Designing a minibinder against FKBP3

The target was human peptidyl-prolyl cis-trans isomerase FKBP3.

Target sequence: AAAVPQRAWTVEQLRSEQLPKKDIIKFLQEHGSDSFLAEHKLLGNIKNVAKTANKDHLVTAYNHLFETKRFKGTESISKVSEQVKNVKLNEDKPKETKSEETLDEGPPKYTKSVLKKGDKTNFPKKGDVVHCWYTGTLQDGTVFDTNIQTSAKKKKNAKPLSFKVGVGKVIRGWDEALLTMSKGEKARLEIEPEWAYGKKGQPDAKIPPNAKLTFEVELVDID

Starting binder sequence: SYERLFRRAERLARRSVEREARRYGRFRLRMEVREREDDRRGVTGIFDFRVSYERDGREVYRYYARRVRVRFRN

Co-folded model of the target and the binder:
């Protein structure tokens, strides 16, 4: 396991003339996350930082580092943004980026095509119970699962599938897609293996490893 | 700065998805940052995107993920 930084000095030692500001700054830069360092104005050349930071500033930052545990490699963030683009340009390939940058691309994780519009007002929220009719097929057309019955006798007793959405009760492709569907909507979903059953597949349902799945799903009700 | 590298990583990820989405005409793009890791060499980000557009009166949604690493330059 990675070693957790430990305090190297007491507050009294930090304030003493025997410990130069440069040593404190070096320690903070070595162990603090870059967001922490930016907040405390400790990014950059040690000489320049030493010109602007006094001992009180450095003692405060030192204590804050250990009190908040904002060490290197400990931060993650989540941002959401939405944009609308109207793009009727000639198709161009992007210019190549420099070798010091890497970008991992891939196909979409899932695709949803609306087959029948819903009411466009009642959308499920994470944790809601939804009620669905569905048919799932493999790429070769084989139906591996459905709750749609064709005989009149079985239709009389059929019930929609009910489950709590957005909480991992179903494959991720379903969780993501159903949150975008309104009551009454029917959609075709094409789900890459990563958001379906992945490398393991689902042998009990005869879904092989790395299977892309197609579903037609109708959202009939939201509780 | 790390923030400059992160903004570059985001731009690279966004451009990659926009390039693929361009063929669909008018589209919307929504992005969410799944993960960000900063280290001595640079920034790595994982970005999730939803592209939505209309085709023949039907709404289509496509979800993409992009992982980008951008290193400091000297």
């Amino acid at each position: 396991a990675a070693a957790v930084p430990q305090r190297a000095w007491t507050v009294e030692q930090l304030r003493s003339e025997q410990l130069p500001k440069k040593d404190i700054i070096k320690f903070l830069q070595e162990h603090g996350s870059d967001s922490f360092l930016a907040e405390h104005k400790l990014l950059g050349n040690i000489k320049n930082v030493a010109k602007t930071a006094n001992k009180d500033h450095l003692v405060t930052a030192y204590n804050h580092l250990f009190e908040t545990k904002r060490f290197k490699g400990t931060e993650s963030i989540s941002k959401v943004s939405e944009q609308v683009k109207n793009v009727k340009l000639n198709e161009d390939k992007p210019k190549e980026t420099k070798s010091e940058e890497t970008l991992d691309e891939g196909p979409p994780k899932y695709t949803k095509s609306v087959l029948k519009k819903g009411d466009k007002t009642n959308f499920p929220k994470k944790g809601d119970v939804v009620h669905c009719w569905y048919t799932g097929t493999l790429q070769d057309g084989t139906v591996f699962d459905t709750n749609i019955q064709t005989s009149a006798k079985k239709k009389k007793n059929a019930k929609p599938l009910s489950f709590k959405v957005g909480v991992g009760k179903v494959i991720r492709g379903w969780d993501e897609a159903l949150l975008t569907m309104s009551k009454g909507e029917k959609a075709r979903l094409e789900i890459e293996p990563e958001w379906a059953y992945g490398k393991k597949g689902q042998p009990d349902a005869k879904i092989p490893p790395n299977a892309k799945l197609t579903f037609e799903v109708e959202l009939v009700d939201i509780d | 700065s790390y923030e400059r590298l992160f903004r570059r990583a985001e731009r690279l990820a966004r451009r990659s998805v926009e390039r693929e989405a361009r063929r669909y005409g008018r589209f919307r793009l929504r992005m969410e940052v799944r993960e960000r890791e900063d280290d001595r060499r640079g920034v790595t980000g994982i970005f999730d995107f939803r592209v939505s557009y209309e085709r023949d009166g039907r709404e289509v949604y496509r979800y993409y993920a992009r992982r980008v690493r951008v290193r400091f330059r000297n």

All structures and outcomes here were predicted by a structural model and, however plausible, were not verified by experiment.

1. With glycine in place of Ser1 and isoleucine in place of Arg58, the binder's predicted affinity increased over the starting design. Position 1 made no steady contact in either form. On the binder's third strand, Arg58 had rested against target Leu115, whereas Ile58 met target Ser113, and binder Glu59 gained a salt bridge to target Lys120. Isoleucine's preference for strands may have helped, though neither edit was tested alone. This candidate became the baseline.

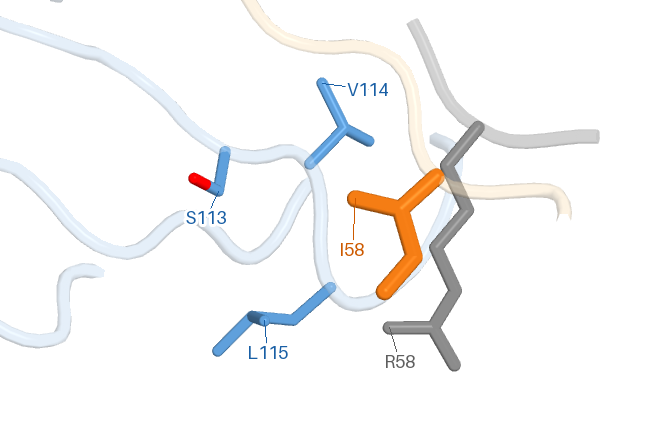
Isoleucine (orange) in place of Arg58 (gray), with target Ser113, Val114 and Leu115 in blue. The close-ups each come from a single predicted structure, whose polar contacts are dashed; the text follows the consensus of the predictions, so the two can differ.

2. Relative to the baseline, tyrosine in place of Arg69 made the modelled interaction weaker. This third-strand position kept its backbone hydrogen bond to target Thr102, so the local contact did not explain the loss. However, the binder shifted, and its Ile58 and Glu59 lost side-chain contacts with target Ser113, Val114 and Lys120. The edit was dropped.

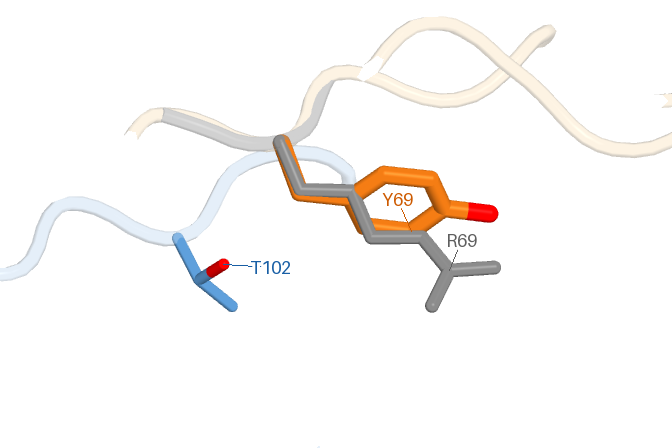
Tyrosine in place of Arg69 beside target Thr102, with the old binder laid onto the new pose.

3. In the candidate with arginine in place of Ala65, the predicted interaction was strengthened. Both side chains, projecting from the third strand, lay against target Lys109, and the longer arginine may have covered more surface. The contacts gave no clear explanation, since it also approached the like-charged target Arg172, and binder Arg67 lost its salt bridge to target Asp104. This became the baseline.

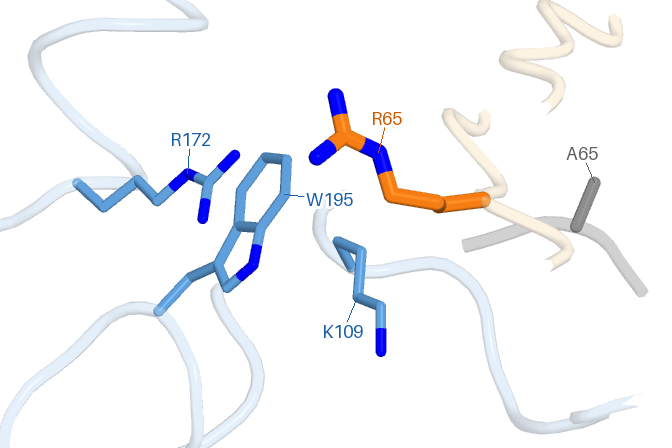
Arginine in place of Ala65, with target Lys109, Arg172 and Trp195.

4. According to the structural model, isoleucine in place of Arg8, asparagine in place of Ser16 and leucine in place of Arg71 left binding essentially unaffected. On the binder's helix, position 8 moved from target Glu101 to Glu96 and Thr97, while Asn16, polar like serine, kept the hydrogen bond to target Glu105. On the third strand, Leu71 traded arginine's salt bridge and backbone pairing with target Glu100 for contacts with Ser99 and Glu101. Gains and losses perhaps cancelled, and the baseline stood.

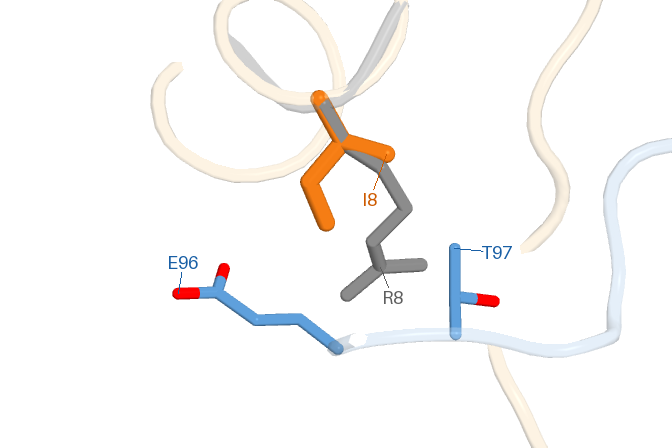
Isoleucine in place of Arg8 near target Glu96 and Thr97, with the old binder laid onto the new pose.

5. With glutamate in place of Arg19 and histidine in place of Tyr61, the computed affinity hardly moved. The helix lost Arg19's salt bridge to target Glu105, and Glu19 sat near the like-charged target Glu39. On the third strand, His61 no longer reached target Val114 but kept both backbone pairing and packing with Lys112, suggesting that a smaller ring could serve. Binder Arg67 regained its salt bridge to target Asp104, possibly compensating. Neither edit was kept.

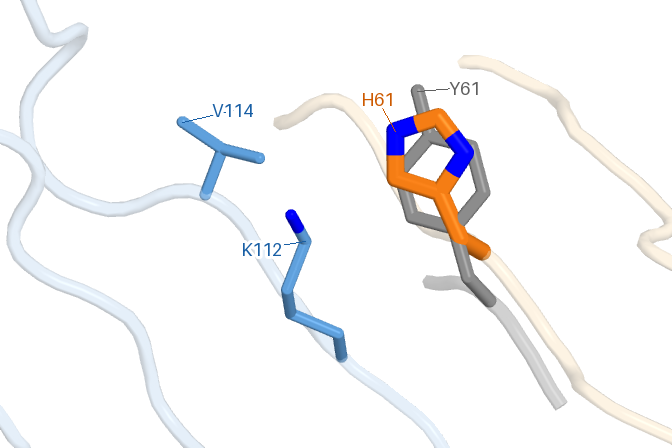
Histidine in place of Tyr61, with target Lys112 and Val114.

6. Predicted affinity was maintained near the baseline with serine in place of Arg8 and arginine in place of Leu12. Both helix positions had leaned on target Glu101 and now engaged Glu100, serine through a hydrogen bond and arginine through a salt bridge. Binder Arg12 also hydrogen-bonded to target Thr102, which lost its backbone pairing with binder Arg69. The acidic stretch apparently accepted a relocated positive charge without net benefit, and the baseline was unchanged.

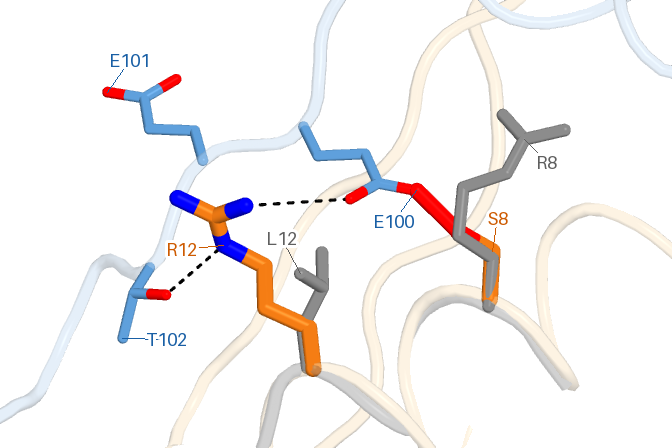
Arginine in place of Leu12 and serine in place of Arg8 near target Glu100, Glu101 and Thr102, with the old binder laid onto the new pose.

7. Relative to the baseline, aspartate in place of Ser16 and tryptophan in place of Tyr64 made the predicted interaction far weaker. On the helix, a hydrogen bond to target Glu105 gave way to two negative charges close together. On the third strand, Tyr64 had covered target Pro107 and Pro108; Trp64 kept only Pro108, while hydrogen-bonding to the backbone of target Gly106. Repulsion, a poorer ring fit or both could have been responsible. Both edits were discarded.

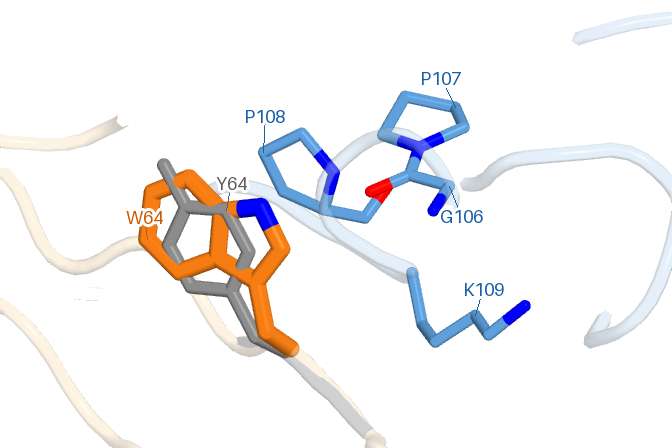
Tryptophan in place of Tyr64 near target Gly106, Pro107, Pro108 and Lys109, with the old binder laid onto the new pose.

8. According to the model, glutamine in place of Glu32 and alanine in place of both Val68 and Val70 slightly increased binding. On the first strand, Gln32 settled against target Val80, where glutamate had made no lasting contact. On the third, position 68 still only grazed target Thr102 and Leu103, and Ala70 gave up target Glu101, merely brushing Glu100. Binder Leu12 moved from target Glu101 to Leu103, a more natural hydrophobic partner. No single edit could be credited, and all three entered the baseline.

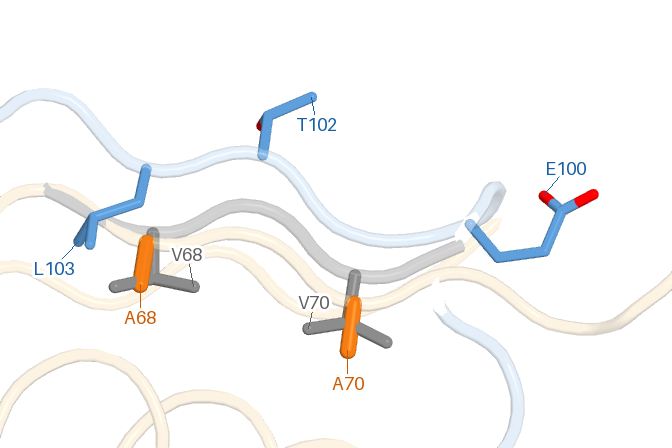
Alanine in place of Val70 and Val68 near target Glu100, Thr102 and Leu103, with the old binder laid onto the new pose.

9. With serine in place of Leu29 and tyrosine in place of Arg34, the expected affinity moved downward. These first-strand positions had only skimmed target Gln83 and Ile77, respectively. Ser29 made no steady contact, whereas Tyr34 hydrogen-bonded to target Ser78 and lay against Val80. The local gains did not explain the decline; removing leucine may have loosened the binder's own fold. The baseline was retained.

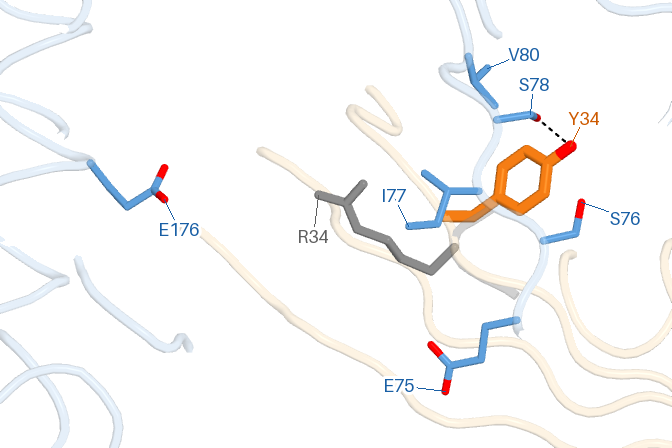
Tyrosine in place of Arg34, with target residues including Ile77, Ser78 and Val80.

10. Predicted affinity decreased from the baseline with serine in place of Arg8, phenylalanine in place of Ala13 and glutamate in place of Gln32. Position 8 exchanged its salt bridge to target Glu101 for contacts with Leu89 and Asp92. Binder Phe13 pressed against target Thr102, where alanine had grazed Leu103, and position 32 left target Val80 for Gly73. The bulky ring may have displaced the helix, since binder Leu12 lost target Leu103 and Ser16 lost its hydrogen bond. None of the edits was kept.

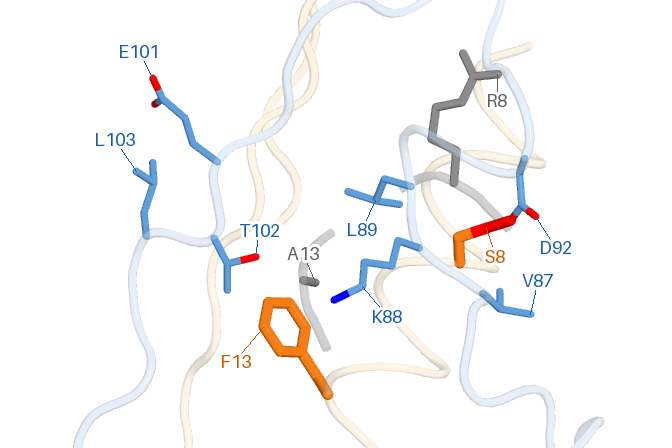
Serine in place of Arg8 and phenylalanine in place of Ala13, with target residues including Leu89, Asp92, Glu101, Thr102 and Leu103.

11. Relative to the baseline, arginine in place of Ile58 and valine in place of both Ala68 and Ala70 made the modelled interaction weaker. These reversions returned binder Arg58 to target Leu115, now near the like-charged Arg188, and binder Val70 to target Glu101, while position 68 remained marginal. Binder Leu12 lost target Leu103. The result agreed with candidates 1 and 8 without separating the positions, and the baseline stood.

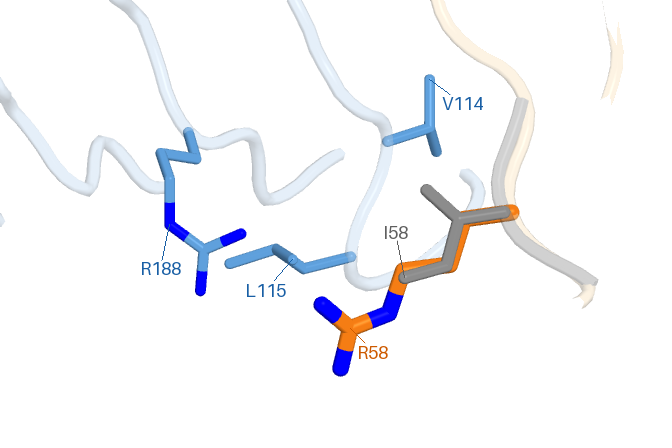
Arginine in place of Ile58 near target Val114, Leu115 and Arg188, with the old binder laid onto the new pose.

12. In the candidate with glutamate in place of Tyr61, the predicted interaction was weakened. Backbone pairing with target Lys112 survived, but packing against Lys112 and Val114 disappeared, and no salt bridge to the lysine replaced it. Alongside the histidine in candidate 5, this suggested that a ring lying against the lysine mattered more than an opposite charge. Tyrosine stayed.

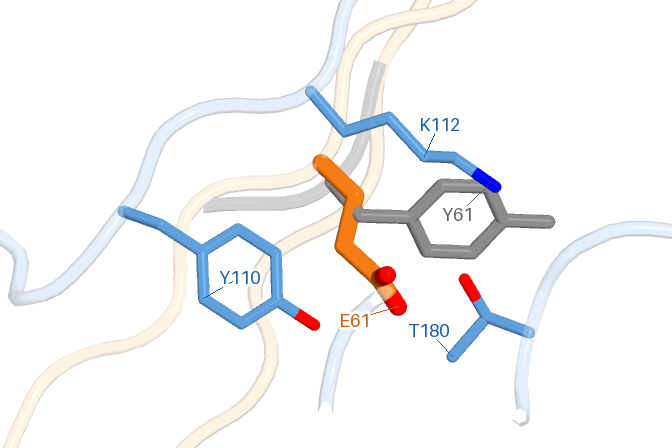
Glutamate in place of Tyr61 near target Tyr110, Lys112 and Thr180, with the old binder laid onto the new pose.

13. According to the model, tryptophan in place of Glu10 and threonine in place of Glu18 left binding about the same. Neither helix position had steadily touched the target in the baseline, and Thr18 still did not. Trp10 reached target Asp34 and Lys72, but binder Arg8 lost its packing against target Glu101, and Ser16 its hydrogen bond to target Glu105. New contacts seemed only to replace old ones, and neither edit was adopted.

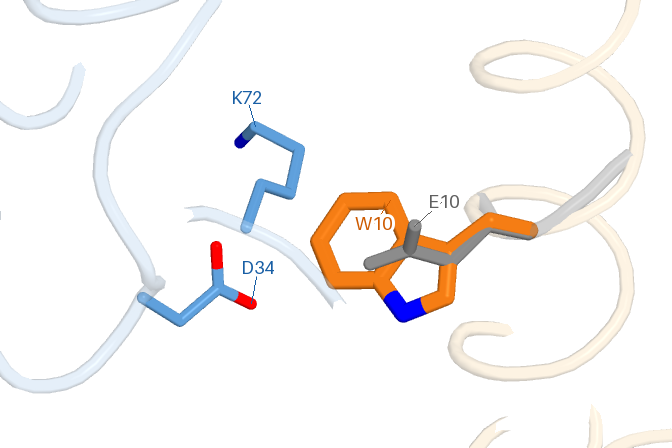
Tryptophan in place of Glu10 near target Asp34 and Lys72, with the old binder laid onto the new pose.

14. With glutamate in place of Arg30 and glutamine in place of Met31, the computed affinity moved downward. Binder Glu30 rested on target Val80, which arginine had only brushed, and position 31 switched its backbone partner from target Ser81 to Lys79. The first strand thus appeared to slip in register, and binder Arg71 lost its backbone pairing with target Glu100. Either change may have contributed, and the baseline was kept.

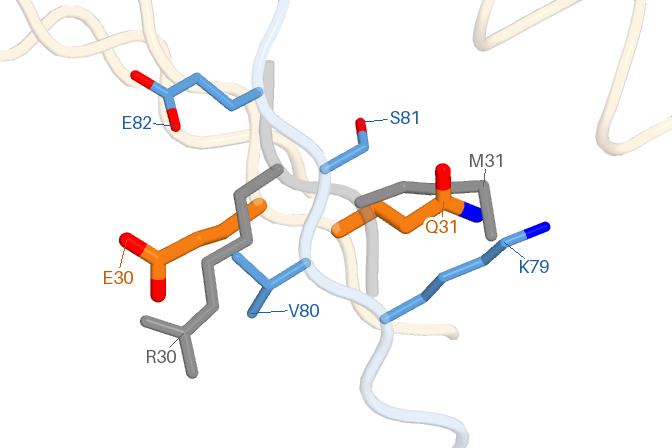
Glutamine in place of Met31 and glutamate in place of Arg30, with target Lys79, Val80, Ser81 and Glu82.

The best design overall was candidate 8, carrying Gly1, Gln32, Ile58, Arg65, Ala68 and Ala70. It was predicted to bind far better than the start, with a confidently modelled interface.

Final binder sequence: GYERLFRRAERLARRSVEREARRYGRFRLRMQVREREDDRRGVTGIFDFRVSYERDGIEVYRYYRRRARARFRN

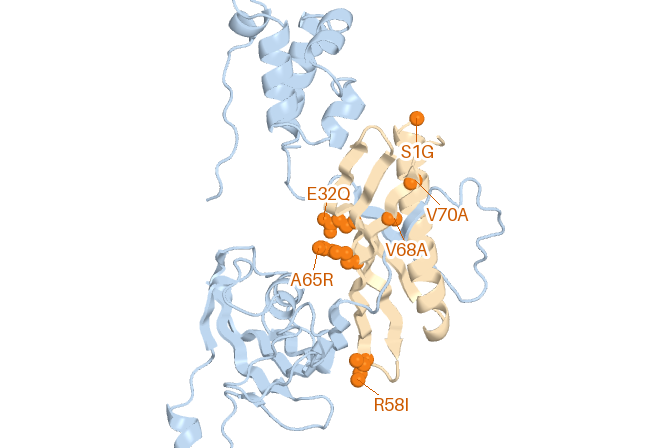
The final complex, with the target pale blue, the binder pale orange and side chains that differ from the start as orange spheres.

The predictions favored a binder that paired backbone to backbone with the target: binder positions 59, 61, 63, 67, 69 and 71 along the stretch from target Glu100 to Val114, and positions 31 and 33 with target Ser81 and Lys79. On that frame, binder tyrosines 61, 63 and 64 supplied rings against target Lys112, Tyr110 and the Pro107–Pro108 pair, respectively. Arginine at 65 was the only gain isolated by a single edit. Isoleucine at 58, neutral glutamine at 32 and small residues at 68 and 70 were favored in combinations.

On the helix, the favored design set Leu12 against target Leu103 and a neutral hydrogen-bonding residue at 16 beside target Glu105. Binder arginines 8 and 19 complemented the acidic stretch, though each proved replaceable in some candidates. The predictions disfavored glutamate at 61 and tyrosine at 69. Less certainly, because the edits came in groups, they argued against aspartate at 16, bulkier residues at 13 or 64, arginine at 58 and polar replacements at 29 or 31.